Interviewer: Our antibody Fv covers a surface of Ribonuclease N from Spongiactinospora. What is that surface like?

The target: MRIARCLLAVVLTGTPAAADVYGTCAIPRCADAREAADIWRSKGSPAGRGWYRWPDGRYNFSGGRFGNREGQLPPGGRYSEYDVYSRRWGAARDEYRLVIDRGSGRVWFSPDHYDDVHLLATP

The starting design: VH: QVQLVQSGAEVKKPGASVKVSCKASGYTFTDYKITWVRQAPGQGLEWMGWIFPGDGSVNYAQRLQGRVTMTTDTSTSTAYMELRSLRSDDTAVYYCARGSPKGLGGRGAGFSPWGQGTLVTVSS VL: DIQMTQSPSSLSASVGDRVTITCRASQSVLSRLNWYQQKPGKAPKLLISAASRLQSGVPSRFSGSGSGTDFTLTISSLQPDDFATYYCQQARGSPRTFGQGTKLEIK

Modelled complex:
């Protein structure tokens, strides 16, 4: 005589889904990146590539449209690339980048020119 | 020839700290990340984090956050990894390895070369 | 964290055999997948980067393929020097993570 199987399956509303690729930003400089993202948003998340005046009297750089050609970020976003740190006019750009999805308002930060990408926030 | 040469083996008691050095040669030290990876006896590889020499930016594995500090001395092309509040399960071979270069060419790069490894034994 | 699962965990094969080791990621890692060889008492050695790029000095019998979540390392004709443990490693997510390893024993 076979023992009856218990068929009660508890559906967990938590996710069996894989861990988030990006993680929440928990590395050094996340606060700087959030501050810069707020400033870029206050400028209207401009699509134009070039230098923009920064509140500290220096300048910061917009990379313009971010193509997401490798697919590092979710598909279908309207991405714009920005630098995090302002500098004097004509100074060399560093490796720190932001990407803002102009549609969703999501913001990603990279400390290393897209070797690593971290989710900063949703609006 | 690109080389990473590490400091010698260490024996520590629980609660102590260890600082492993990694001297780089044969390339521009400030152009590449230095990554630290450890391997407990008979076990696989665990990524600990990276440091970018020059500006000192770091990214640590979250489970080690608060116990690990990575630094560099660019004048001697040497990277350091310090692990504090040691426990017996920190017994491992600690490797440094050259990671991704800065700029456009290095995204998702593998680690090459590796240092020879530094055995750290934590026992009471 | 992105989990990396290798298959098989161990395997025995004869010199001259074709060997295939697989690696599965819990999420897409694009083509950011690296393969390492490790011999007892030695540091790992990078064999393949970016899923398929053979590293300088690595014999051409080694090859890699795949993208997204499913990757393979192939040794086309096994040699005695290939006795080692092999690890895959993803380079998209933080932390970087390794597979548990595949131990290859030569008969």
């Amino acid at each position: 005589m076979r023992i009856a199987r218990c068929l009660l399956a508890v559906v967990l509303t938590g996710t069996p889904a894989a861990a988030d690729v990006y993680g929440t930003c928990a590395i050094p400089r996340c606060a700087d990146a959030r501050e810069a993202a707020d400033i870029w948003r206050s400028k209207g998340s401009p699509a134009g590539r070039g230098w923009y005046r920064w509140p500290d009297g220096r300048y910061n750089f917009s990379g313009g449209r971010f193509g997401n050609r490798e697919g590092q970020l979710p598909p279908g976003g309207r991405y714009s690339e920005y630098d995090v740190y302002s500098r004097r006019w004509g100074a060399a750009r560093d490796e720190y980048r932001l990407v803002i999805d102009r549609g969703s308002g999501r913001v990603w930060f990279s400390p290393d020119h897209y070797d690593d990408v971290h989710l900063l926030a949703t609006p | 020839q690109v080389q990473l040469v590490q400091s010698g083996a260490e024996v520590k008691k629980p609660g102590a700290s260890v600082k492993v050095s990694c001297k780089a040669s044969g390339y521009t030290f400030t152009d590449y990340k230095i990554t630290w990876v450890r391997q407990a006896p008979g076990q696989g590889l665990e990524w600990m984090g990276w440091i970018f020499p020059g500006d000192g930016s770091v990214n640590y594995a979250q489970r080690l956050q608060g116990r690990v500090t990575m630094t560099t001395d660019t004048s001697t092309s040497t990277a350091y990894m310090e692990l504090r509040s040691l426990r017996s399960d920190d017994t491992a071979v600690y490797y440094c390895a050259r990671g991704s270069p800065k700029g456009l060419g290095g995204r998702g790069a593998g680690f090459s070369p590796w240092g020879q490894g530094t055995l750290v034994t934590v026992s009471s | 964290d992105i989990q990396m699962t290798q298959s098989p965990s161990s395997l025995s094969a004869s010199v001259g055999d074709r060997v295939t080791i697989t690696c599965r990621a819990s999420q897409s890692v694009l083509s950011r997948l690296n393969w390492y060889q490790q011999k007892p008492g030695k540091a790992p050695k990078l064999l393949i980067s970016a899923a398929s790029r053979l590293q300088s000095g690595v014999p051409s019998r080694f090859s890699g393929s795949g993208s997204g979540t499913d990757f393979t390392l192939t040794i086309s004709s096994l040699q005695p020097d290939d006795f080692a443990t092999y690890y895959c490693q993803q380079a998209r997510g933080s932390p970087r993570t390794f597979g548990q390893g595949t131990k290859l024993e030569i008969k």

Designer: It is mostly loops, with the acidic residues E70, E95, D112, D115 and D116 flanked by nonpolar V21, I27 and P28. Target residues have no prefix, H: and L: mark the heavy and light chains, and numbering is sequential along each chain. All structures and outcomes here are computed, not measured.

Interviewer: In round one, what does H:F52->I + H:N59->S + H:R107->I + L:S28->G do to the strength of the complex?

Designer: It is predicted to weaken it. H:I107 still lies against Y114 but loses arginine's hydrogen bond to the H113 backbone. H:S59 lets go of I27, and L:G28 no longer grazes V21. New contacts, including H:I52 against P111, apparently don't compensate.

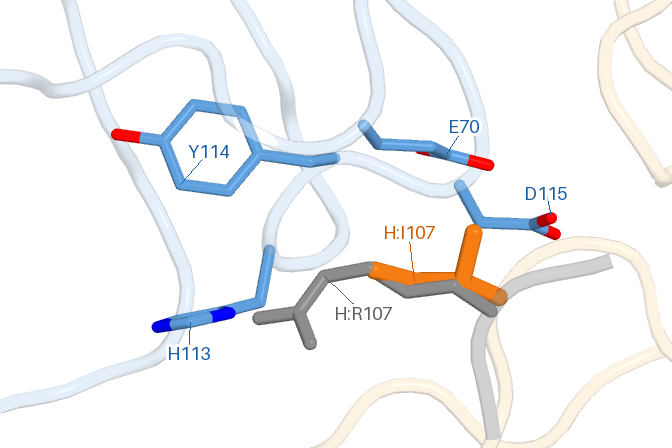
H:R107->I near H113, Y114 and D115, with the old side chain gray, the new one orange and target residues blue. The close-ups each come from a single predicted structure, whose polar contacts are dashed; the text counts only contacts that most of the models share.

Interviewer: Is binding gained or reduced with H:G103->R?

Designer: Neither; predicted binding is about the same. A salt bridge to E95 replaces a backbone hydrogen bond to that residue, perhaps an even trade.

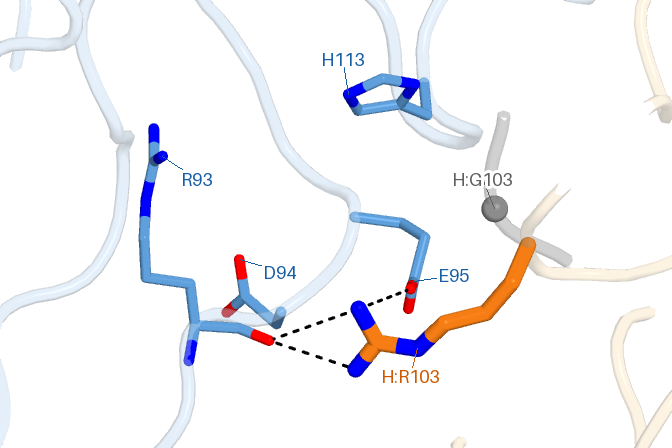
H:G103->R near D94, E95 and H113.

Interviewer: Is H:R107->A deleterious to binding?

Designer: No, it is predicted to be neutral. Alanine gives up H113 and Y114 and rests against D115, while the pose shifts and H:K102 leaves E95. Arginine's contacts here seem dispensable.

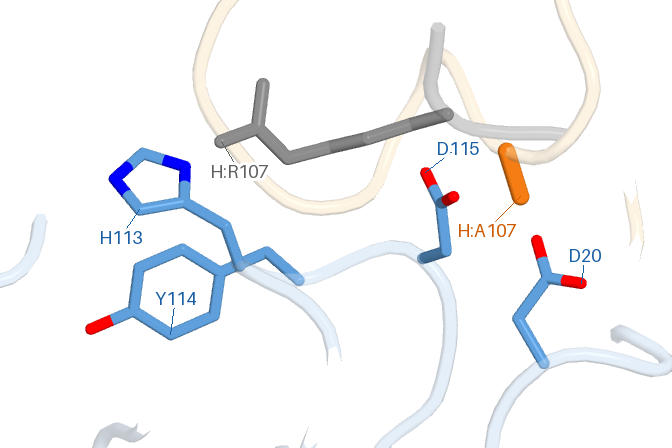
H:R107->A near H113, Y114 and D115.

Interviewer: What does H:N59->T + H:S100->D + H:R107->K + L:R96->K do to the complex?

Designer: It weakens the modelled binding. H:D100 puts a negative charge beside D115, where serine made a hydrogen bond. L:K96 keeps the salt bridge to D115 but not to D116. The pose changes, taking H:T59 to E95 and H:K107 to A19 and D115. Repulsion plausibly contributes, though no mutation is isolated.

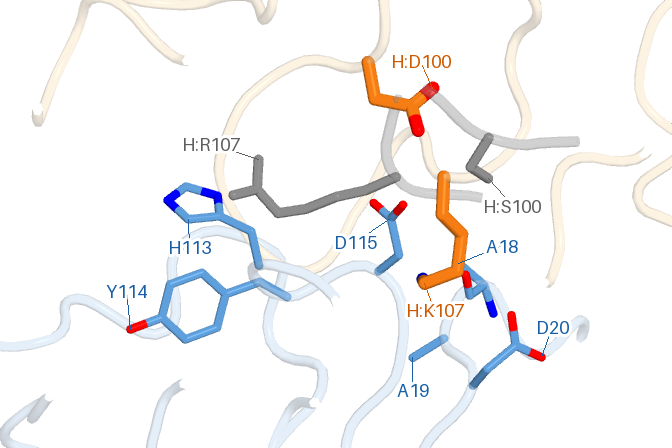
H:R107->K + H:S100->D near A19, Y114 and D115.

Interviewer: Do we gain or lose binding with L:S94->F?

Designer: Neither, in the prediction. Serine only brushes V21 and D116, whereas phenylalanine meets D112 in a shifted pose. Losing the salt bridge from H:K33 to D116 may offset that packing.

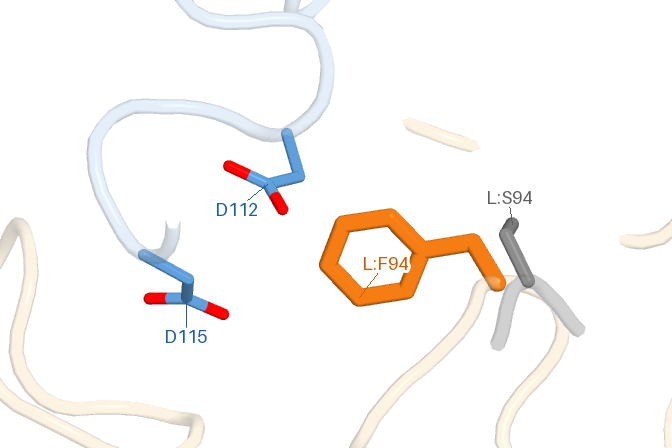
L:S94->F near D112 and D115, with the old binder laid onto the new pose.

Interviewer: Does H:R107->N harm binding?

Designer: Yes, predicted binding falls sharply. The binder sits differently, with asparagine just grazing D20 and D115. Alanine also gives up H113 and Y114 without penalty, so those lost contacts don't explain the drop.

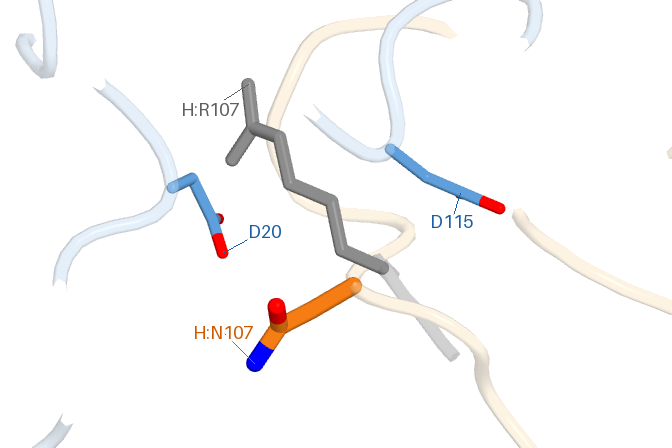
H:R107->N near D20 and D115, with the old binder laid onto the new pose.

Interviewer: How does H:D55->I affect the strength of the complex?

Designer: No notable change is predicted. Isoleucine cannot make aspartate's hydrogen bond to Y96 and hardly reaches that residue, which suggests the bond adds little.

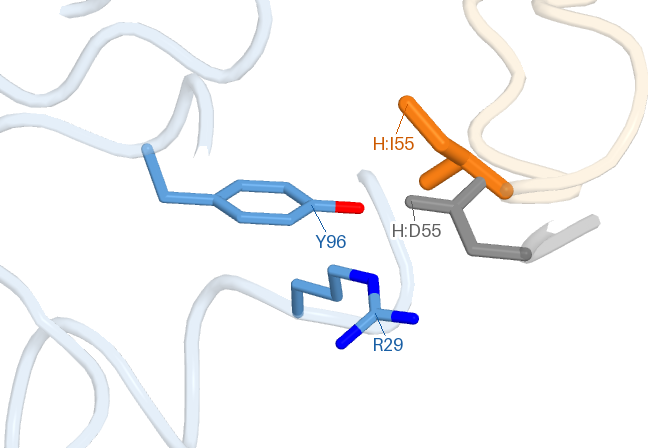
H:D55->I near R29 and Y96.

Interviewer: Is binding gained or reduced with H:V58->I?

Designer: It is essentially unchanged in the model. Both branched, nonpolar side chains lean on P28, and the extra carbon finds no new partner.

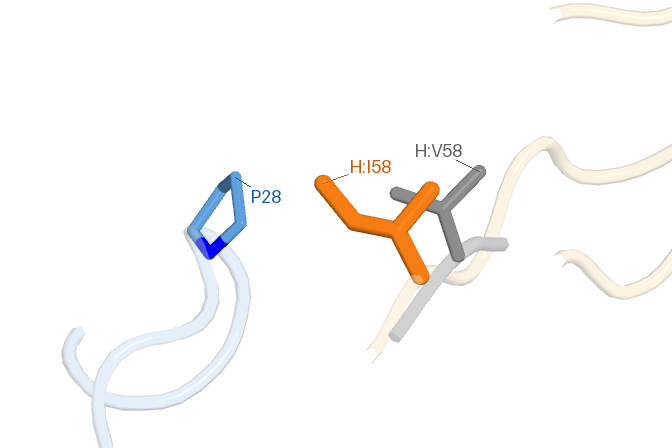
H:V58->I beside P28.

Interviewer: Is H:W50->F + H:N59->F + H:G106->H + H:R107->V deleterious?

Designer: Yes, computed binding is weaker. In a different pose, H:F50 lies against H113, without tryptophan's packing on P111 or hydrogen bond to D116. H:V107 makes only glancing contact. H:F59 meets E95 and D112, and H:H106 hydrogen-bonds to E70, but these seem insufficient replacements.

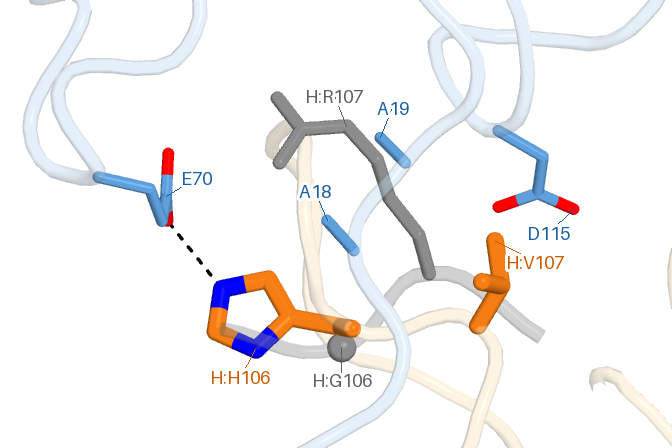
H:R107->V + H:G106->H near A19, E70 and D115, with the old binder laid onto the new pose.

Interviewer: What does H:G103->I + H:L104->Y + L:R92->K + L:R96->L do to the complex?

Designer: It greatly weakens predicted binding. No reliable pose emerges, so new contacts can't be read. Beforehand, L:R92 hydrogen-bonds to G71 and Q72, and L:R96 pairs with D115 and D116. Leucine cannot form those salt bridges, making it one suspect.

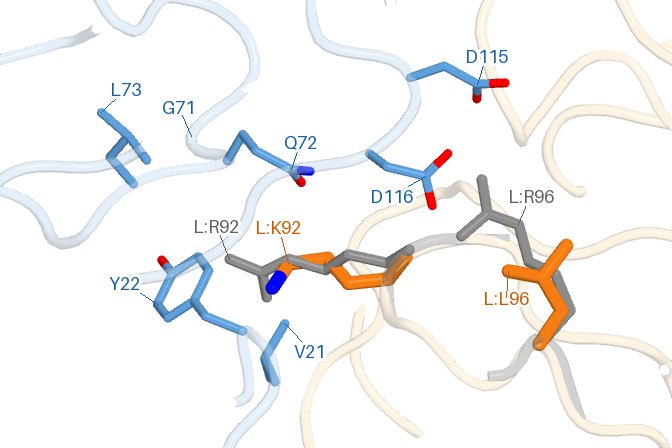
L:R92->K + L:R96->L near G71, Q72, D115 and D116, with the variant laid onto the earlier pose.

Interviewer: Does binding rise or fall with H:D55->Y + H:N59->L + H:S100->L + H:L104->I?

Designer: It is predicted to stay about level. Hydrogen bonds to Y96 and D115 give way to packing by H:Y55 on E95 and H:L100 on D115. H:L59 trades I27 for D116 and H118, while H:I104 leaves H113. Gains and losses may cancel.

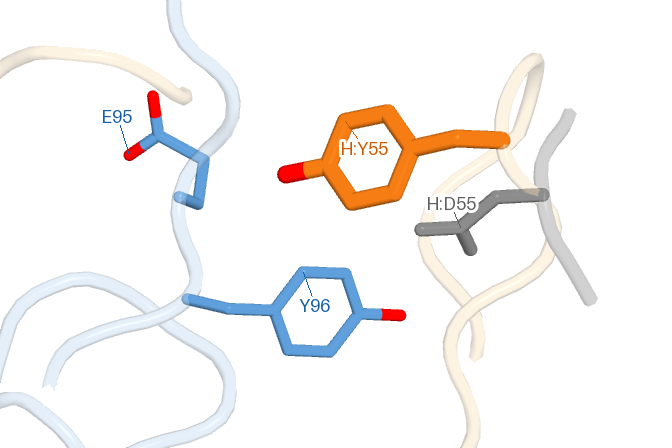
H:D55->Y near E95 and Y96.

Interviewer: Is H:K33->R + H:S57->A + H:G103->F + H:L104->M harmful to binding?

Designer: Yes, according to the prediction. H:K33 forms salt bridges with D112, D115 and D116, whereas arginine pairs with E95 instead. H:F103 adds packing around E95, but H:A57 and H:M104 make no lasting contact. Leaving the aspartate cluster may be the cost, though the mutations can't be separated.

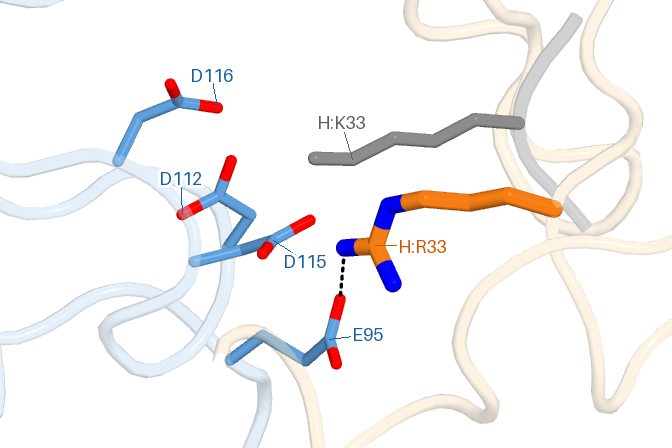
H:K33->R near E95, D112, D115 and D116.

Interviewer: What does H:W50->F alone do to the strength of the complex?

Designer: It is predicted to weaken it severely, and the binder can't be placed with confidence. Phenylalanine lacks the ring NH that bonds to D116 and offers P111 a smaller face, so being aromatic is apparently not enough.

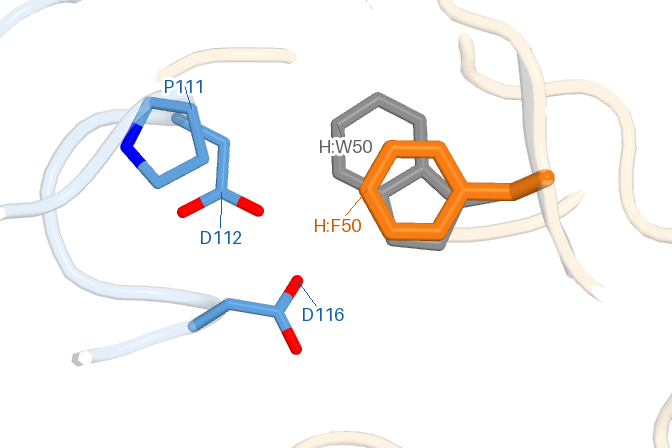
H:W50->F near P111, D112 and D116, with the variant laid onto the earlier pose.

Interviewer: Is binding gained or reduced with H:W50->N + H:G103->T + H:R107->H + L:R96->N?

Designer: Greatly reduced, in the model. H:H107 hydrogen-bonds to the backbone from H113 to D115, but the other mutated residues all disengage. Losing the hold of H:W50 and L:R96 on D116 probably matters. The starting sequence remains the best design so far.

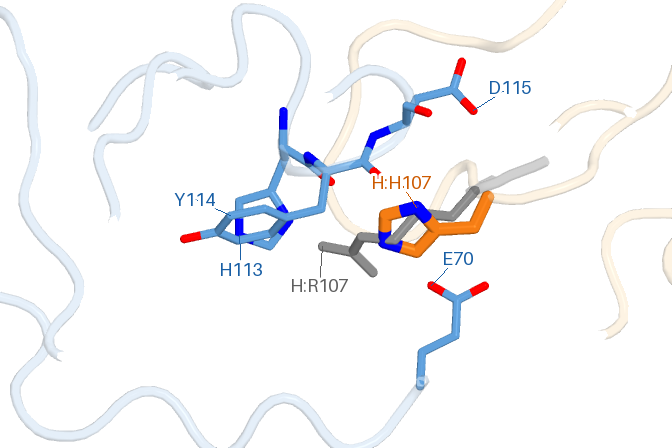
H:R107->H near H113, Y114 and D115.

Interviewer: Is H:S57->R deleterious to binding?

Designer: No, it is predicted to be advantageous. Serine scarcely reaches R29 and Y96. Arginine forms a salt bridge with E95, lies against Y96 and hydrogen-bonds to the P111 backbone. Its length and charge seem to suit this spot, even though H:D55 loses its bond to Y96 and H:K102 leaves E95. This becomes the best design so far, and the mutation is carried forward.

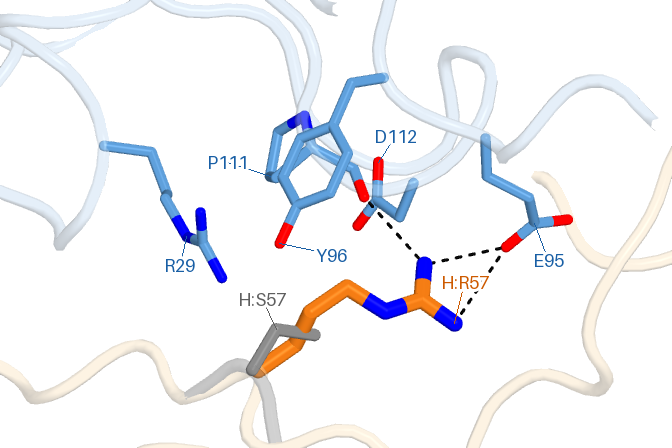
H:S57->R near E95, Y96 and P111.

Interviewer: On that background, what does L:R96->N do to the complex?

Designer: It makes predicted binding far weaker. The short, neutral asparagine loses the salt bridges to D115 and D116 and the hydrogen bond to the D115 backbone. This round isolates the position and suggests it needs both reach and positive charge.

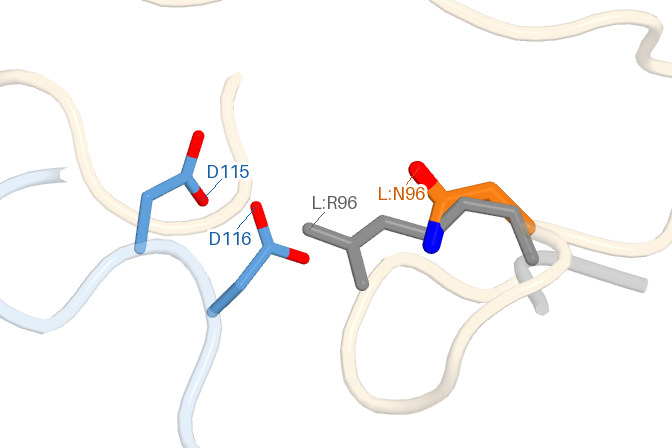
L:R96->N near D115 and D116.

Interviewer: Is binding gained or reduced with H:V58->I + H:L104->G + H:S112->D + L:P95->T?

Designer: Gained, in the prediction, so these mutations are kept. H:I58 rests on P28, which valine no longer steadily touches in this background. H:G104 gives up leucine's packing on H113, and neither H:D112 nor L:T95 has a stable target contact. Elsewhere, H:W50 gains packing on P111 and D116, and H:N59 bonds to D116, while H:R107 releases H113 and Y114. The loops may settle differently, but no single mutation can take the credit.

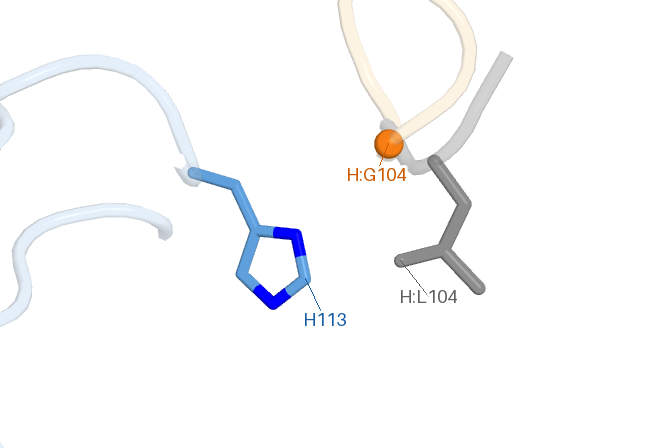
H:L104->G beside H113.

Interviewer: Which design is best overall?

Designer: The one carrying H:S57->R + H:V58->I + H:L104->G + H:S112->D + L:P95->T. Its predicted binding is far better than the start's, and its interface is modelled with confidence.

Its sequence: VH: QVQLVQSGAEVKKPGASVKVSCKASGYTFTDYKITWVRQAPGQGLEWMGWIFPGDGRINYAQRLQGRVTMTTDTSTSTAYMELRSLRSDDTAVYYCARGSPKGGGGRGAGFDPWGQGTLVTVSS VL: DIQMTQSPSSLSASVGDRVTITCRASQSVLSRLNWYQQKPGKAPKLLISAASRLQSGVPSRFSGSGSGTDFTLTISSLQPDDFATYYCQQARGSTRTFGQGTKLEIK

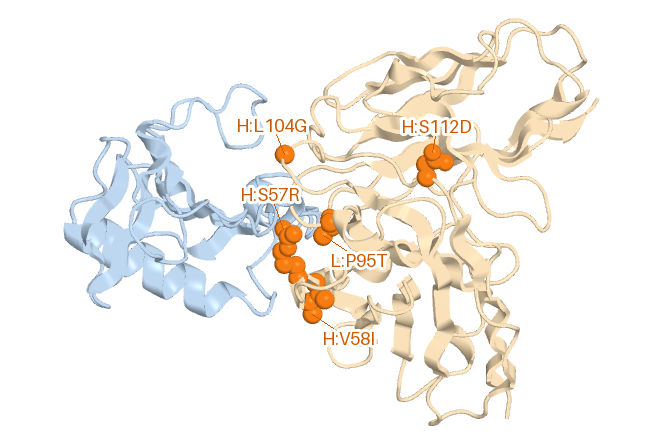
The whole final complex, with the target pale blue, the binder pale orange and side chains that differ from the start as orange spheres.

Interviewer: What does this target want from a binder?

Designer: The predictions favor well-placed positive charges and hydrogen-bond donors against its acidic loops. Single mutations make the clearest case for arginine at L:96 facing D115 and D116, tryptophan at H:50 facing P111 and D116, and arginine at H:57 reaching E95.

With less direct support, they favor keeping H:K33 at the aspartate cluster, L:R92 at G71 and Q72, and a branched nonpolar residue at H:58 against P28. L:R32 pairs with E70 but is untested. H:55 and H:103 tolerate some change, and H:107 accepts alanine.

They argue against asparagine at H:107, smaller side chains at H:50 or L:96, and probably an acid at H:100 beside D115. Even a conservative swap can cost predicted binding if it removes the group that reaches those aspartates.